# A nanobody against an ABM domain-containing protein

A helical phenylalanine stood out on the target, an ABM domain-containing protein, because all three binding loops (CDRs) of the starting nanobody converged on its ring. All structures and binding effects here were computed rather than measured, and they may be mistaken.

Target: MTVYVYQTFEIKQEKFTEAFKTLEEIVNYRNEHYSHHIELLSPITGPDYEYVLLSKYEGLAEMELQNKKMFDDEEYKKIFSPFFLEDVAQGTMATFMYRTVQHVPKPVSQDGNDKEDKEKE

Starting nanobody: QVQLVESGGGMVQPGGSLRLSCAASGFTFDVWFDSWVRRAPGKGPEWVSTILTGSDLTYYADSVKGRFTISRDNAKNTLYLQMNSLKPEDTALYYCARVPFLYFLFDPFTYWGQGTQVTVSS

Backbone model:
């Protein structure tokens, strides 16, 4: 079951050039060194300075394993920490986690004839 | 049971010093950052300083650089903020916060203490 993590934030206007360089490093580093996938999303509508890092994991167990690896990854921490602490406008950061919707199995219409529910129930 | 308890606040004259402490207990998960955040009267929360868990990397808001020092005693599981050259604008309720790895400061999953008051007045 796929897990998506949306991390939303606003970049300080005076930090745009620095922040984008670091965001590219974050995206490239995680995609190259880890099994999850991450993308930087820019706004089509809304404030020009509001961005999203979108991460995709194959499941919660993978997400936990990858997080433990990143927690122990001193090189990644050096790349990520200045961006998180200095380039992002305080109070604008939020993290949301979603998983793919599982359909609720409905009782299978009995085999073969589901056009208009004309079975004899 | 997860707890964060701040102490060491008080009243001090401009130019004075204080050391804040934050005792942590009950944490069994990975903590990304230990941070100090303050809330001045009538204002929203303002990030002050952060130290990375397991590292000596420290970060400060521009308004406190050179005056404040964040540190951590891993044996006591205690976070400190040494505040020097205090100014009236440093008057605020100071909170310590622990940020789990996936979360940002101010996310709903960040753990907060109750705060300790710092008042700087002549």

Numbering runs sequentially along each chain, not by an antibody scheme. The phenylalanine, target F71, shared a helical surface with K77, F80, F84 and L85, while target Q7, A94, T95 and M97 lay in strands. Each variant was built from the best design so far, the incumbent, and compared with it.

## The loops around the target's helices

Carrying L52->Q and L102->N, the binder was predicted to bind more weakly than the starting design. In CDR2, L52 had rested on target K77 and S81. In CDR3, L102 had touched target M63 and N67 and made a backbone hydrogen bond to Q7. Polar amides may have suited these sites poorly, but the variant could not be placed reliably and was dropped.

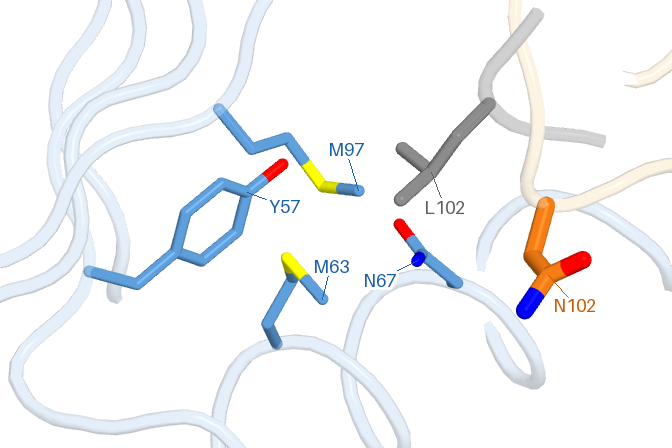
L102->N, overlaid on the earlier pose near target Y57, M63, N67 and M97, with the old side chain gray, the new one orange and target residues blue. Here and below, any dashes link polar atoms that lie close in one sampled model; a bond that most other predictions lack is treated as absent in the text.

My read on F33->L with Y59->V was a probable loss in predicted affinity. F33 in CDR1 had covered target F80, S81 and F84, and Y59 in CDR2 had covered target S81, P82 and L85. No dependable pose emerged, though smaller side chains plausibly spanned less of this surface than the rings had.

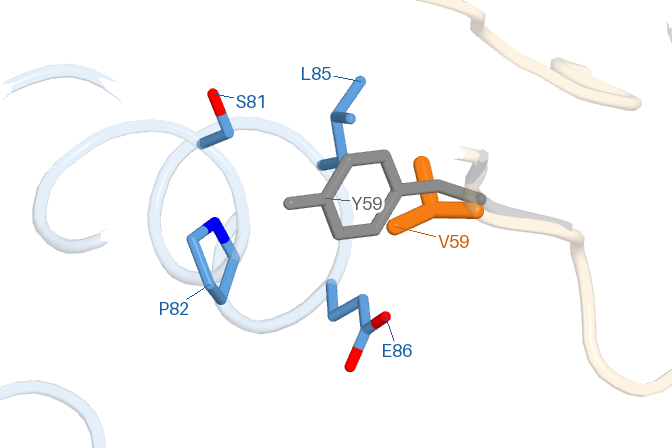
Y59->V, overlaid on the earlier pose beside target S81, P82, L85 and E86.

The V31->Y and F33->W replacements enhanced predicted affinity. Binder V31 had only grazed target F71, whereas Y31 lay against both K68 and F71. Binder W33 kept target F80 and S81 and exchanged F84 for L85. Nearby, binder D30 and W32 left target F71, and binder L57 reached target K77. Larger rings may have filled the interface better, though neither was tested alone. Both were carried forward.

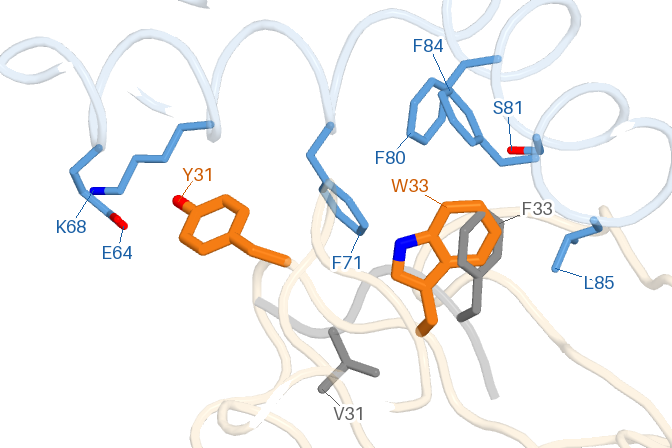
V31->Y and F33->W among target K68, F71, F80, S81, F84 and L85.

F101->L with L102->W amounted to a large downgrade in modelled binding. Binder F101 had nestled among target M70, F71, K77 and F80, with binder L102 alongside on target N67, M70 and F80. Removing a ring from that aromatic cluster could have been costly, but the pose was uncertain and the two effects were entangled.

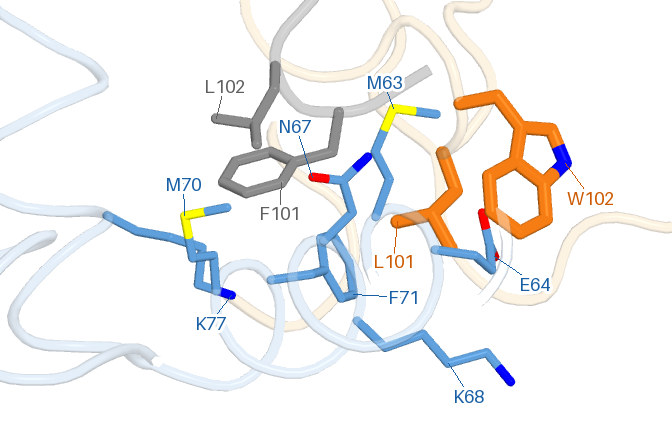
F101->L and L102->W, overlaid on the earlier pose near target N67, M70, F71 and K77.

With L52->I and L102->W, the binder formed a stronger predicted interaction than the incumbent. Binder I52 kept target K77 and added F71, perhaps because its branching fitted better. W102 retained the backbone hydrogen bond to target Q7 and contact with N67, but gave up M70 and F80. Tryptophan was thus acceptable here, casting suspicion on F101->L in the previous variant. I52 and W102 joined the incumbent.

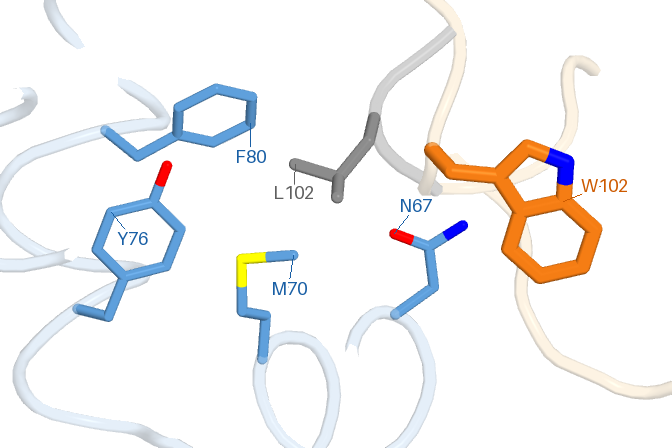
L102->W beside target N67, M70, Y76 and F80.

## CDR2 and CDR3 across the helices and strands

I read I52->D with S55->Y as a probable steep loss in computed affinity. Binder D52 formed a salt bridge with target K77 in place of isoleucine's packing on F71 and K77. Binder S55 had skimmed target E74 and K77, whereas Y55 leaned on target D72. Binder W33 also lost target L85. The charge pair may not have repaid the lost nonpolar contact, although the tyrosine could also have been responsible.

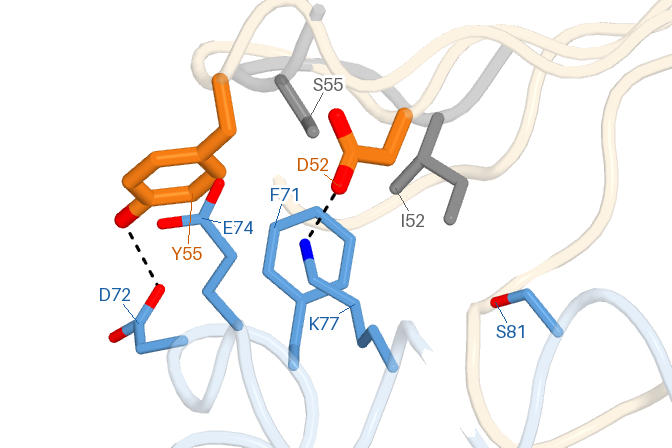
I52->D and S55->Y with target F71, D72, E74, K77 and S81.

The F101->L and D107->L replacements sharply reduced predicted affinity. Binder D107 had hydrogen-bonded to target T95, including its backbone, which a leucine side chain cannot do. There was no trustworthy pose to inspect, but a second setback involving F101->L suggested that the ring mattered beside target F71 and F80.

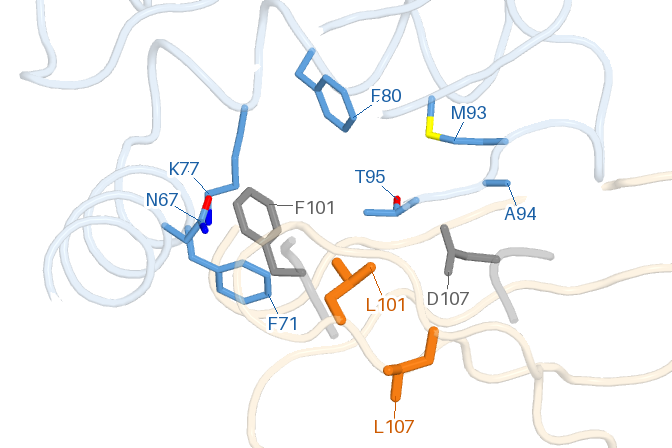
F101->L and D107->L near target F71, K77, F80, A94 and T95.

T50->M with S55->Y was best seen as a major downgrade to expected binding. Binder T50 had sat against target L85, and binder S55 at the fringe of target E74 and K77. Both replacements added bulk to CDR2, so crowding was possible, but the complex was too uncertain to show it.

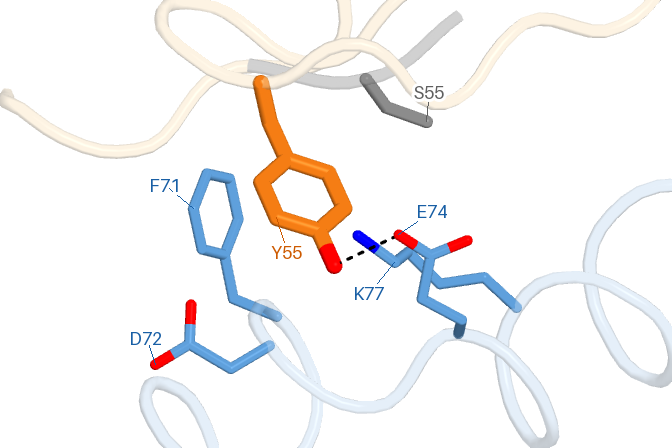
S55->Y near target F71, D72, E74 and K77.

Carrying L57->G and Y59->Q, the binder was predicted to hold far more weakly than the incumbent. Glycine removed the side chain that had met target K77, and glutamine replaced the ring over target S81, P82 and L85. The new contacts were unresolved, but CDR2 had probably surrendered useful nonpolar surface.

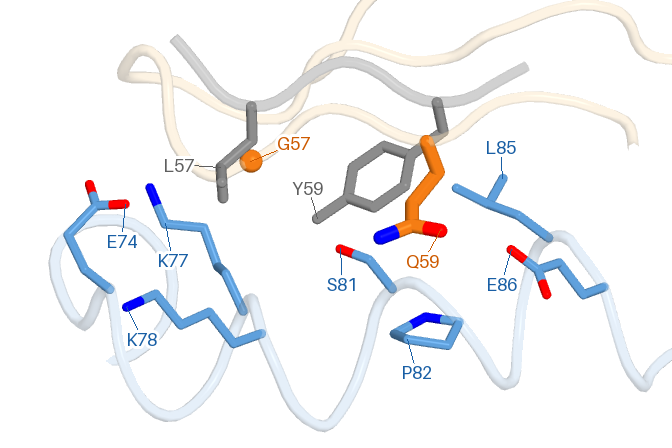
L57->G and Y59->Q alongside target K77, K78, S81, P82 and L85.

My reading of S55->H with L105->G was a likely large drop in predicted affinity. Binder S55 had made only glancing contact with target E74 and K77, as had binder L105 with target M93. Those contacts did not explain the result, and the variant had no reliable pose.

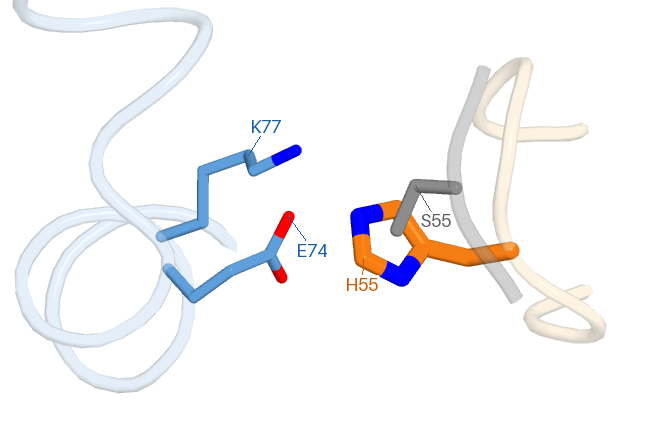
S55->H beside target E74 and K77.

The F104->G and L105->P replacements raised modelled affinity. Binder F104 had packed against target Q7, F80, F84 and M93, while G104 merely brushed Q7 and M93. However, P105 settled onto target F84 and L85, where leucine had only skirted M93. Binder P108 also gained target A94, although binder W47 and F101 lost target E86 and M70, respectively. Glycine permits unusual backbone angles and proline restricts them, so together they may have reshaped CDR3 favorably. Both entered the incumbent.

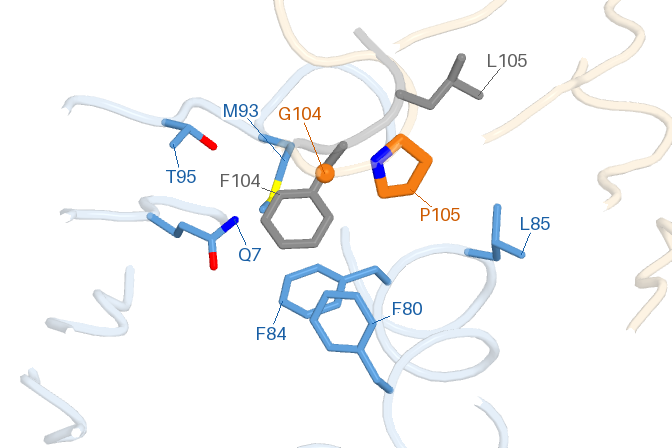
F104->G and L105->P among target Q7, F80, F84, L85, M93 and T95.

T53->L with L57->I came out as a severe downgrade to predicted binding. Binder position 53 hardly met target F71 either way. L57 had lain along target K77 and K78, but I57 reached only K77, and binder S55 switched its hydrogen bond from target E74 to K77. Lysines offer long nonpolar stems that leucine may have fitted better, though these modest shifts did not clearly account for so large a loss.

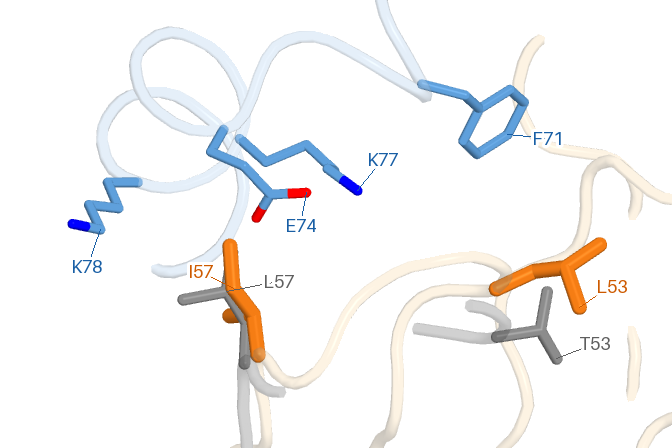
T53->L and L57->I with target F71, E74, K77 and K78.

## The aromatic contacts and the middle of CDR3

Bearing W33->Y and W102->G, the binder had a much weaker computed interaction than the incumbent. W33 had spanned target F80, S81 and L85, while W102 had rested on target N67 and bonded through the backbone to Q7. Shrinking both probably sacrificed packing, but no credible pose was available to confirm that.

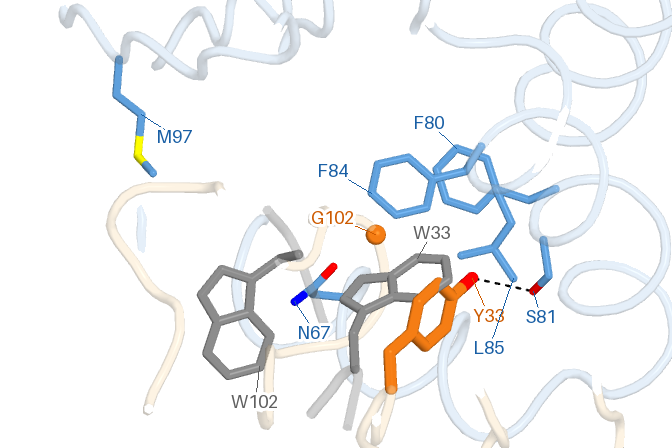
W33->Y and W102->G near target N67, F80, S81, F84, L85 and M97.

I took T53->N with G104->P as a probable loss in predicted affinity. Binder N53, like threonine, scarcely reached target F71. P104 packed against target F84 and M93, more than glycine had managed, and framework W47 regained target E86. Added contact therefore did not explain the outcome. Consecutive prolines may have constrained the loop, or the binder may have missed T53.

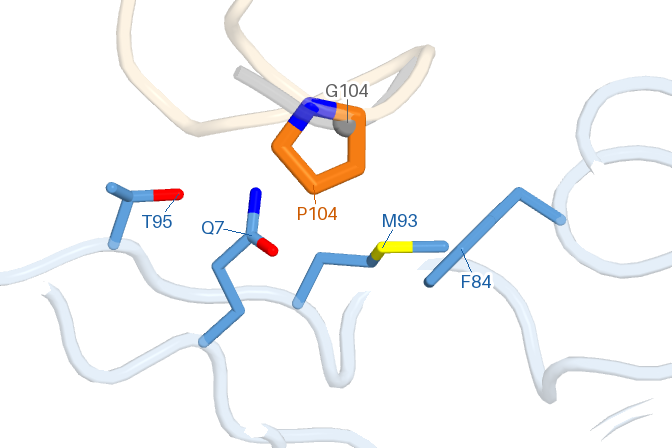
G104->P beside target Q7, F84, M93 and T95.

The Y59->K and P105->Y replacements greatly lowered expected affinity. Both original residues had touched target L85, with Y59 also on S81 and P82, and P105 on F84. The variant could not be positioned with confidence. A charge near this largely nonpolar patch, or the loss of proline's constraint, could have been to blame.

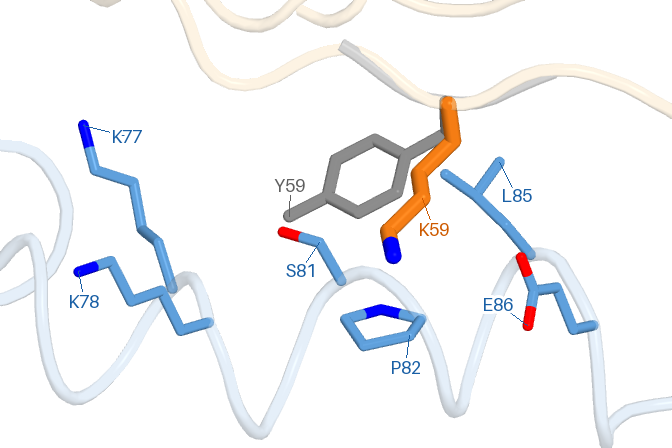
Y59->K, overlaid on the earlier pose near target K78, S81, P82, L85 and E86.

W33->F with Y103->F counted as a downgrade to modelled binding. Binder F33 held target F80 and S81 but lost L85, and binder F103 held target T95 but lost M97. Framework W47 picked up target E86. Both positions stayed aromatic, which suggested that reach mattered as well as ring chemistry.

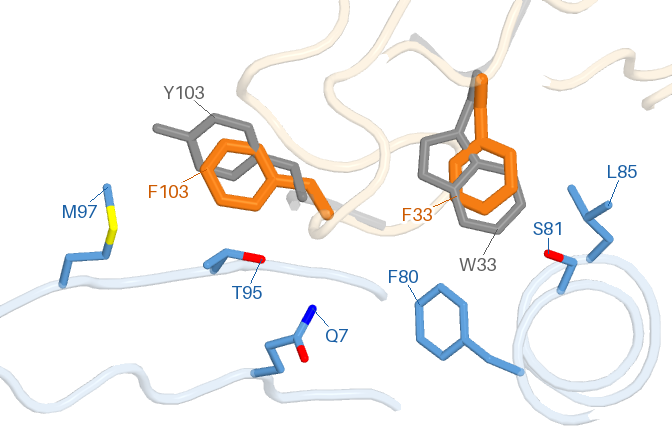
W33->F and Y103->F with target Q7, F80, S81, L85, T95 and M97.

Carrying Y103->H and D107->Y, the binder was predicted to bind far more weakly than the incumbent. H103 traded packing on target T95 and M97 for backbone hydrogen bonds to Q7 and T95. Y107 lay on target A94 and T95 but lacked aspartate's hydrogen bonds, and binder P108 lost A94. New contacts from binder F101 to target M70 and binder F106 to target L85 apparently did not compensate.

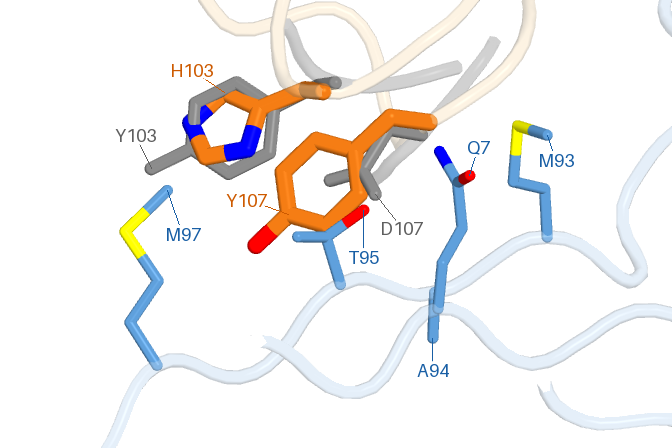
Y103->H and D107->Y against target Q7, M93, A94, T95 and M97.

## The whole interface

The best design combined V31->Y, F33->W, L52->I, L102->W, F104->G and L105->P. Its predicted binding was far better than the starting design's, with moderate confidence in the modelled interface.

Final nanobody: QVQLVESGGGMVQPGGSLRLSCAASGFTFDYWWDSWVRRAPGKGPEWVSTIITGSDLTYYADSVKGRFTISRDNAKNTLYLQMNSLKPEDTALYYCARVPFWYGPFDPFTYWGQGTQVTVSS

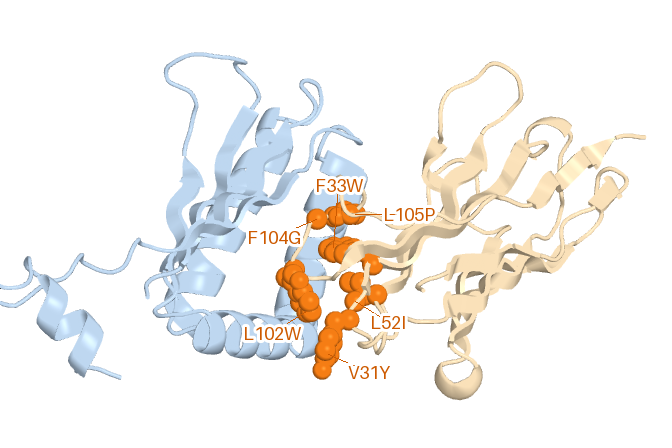
The final complex, with the target pale blue, the binder pale orange and side chains that differ from the start as orange spheres.

On the helices, the predictions favored broad aromatic coverage: binder Y31 and F101 around target F71, and binder W33 and Y59 across the target surface from F80 to L85. They also favored aliphatic I52 and L57 along target K77, and a glycine-proline pair at binder 104 and 105, with the proline on target F84 and L85. Toward the strands, they favored binder W102 with its backbone bond to target Q7, Y103 reaching target M97, and D107 hydrogen-bonding to target T95.

The predictions argued against shrinking binder W33, removing the rings at 59 or 101, making 52 polar, enlarging 50, 53 or 55, or giving up the carboxylate at 107. Because replacements came in pairs, each preference for a single position remained an inference.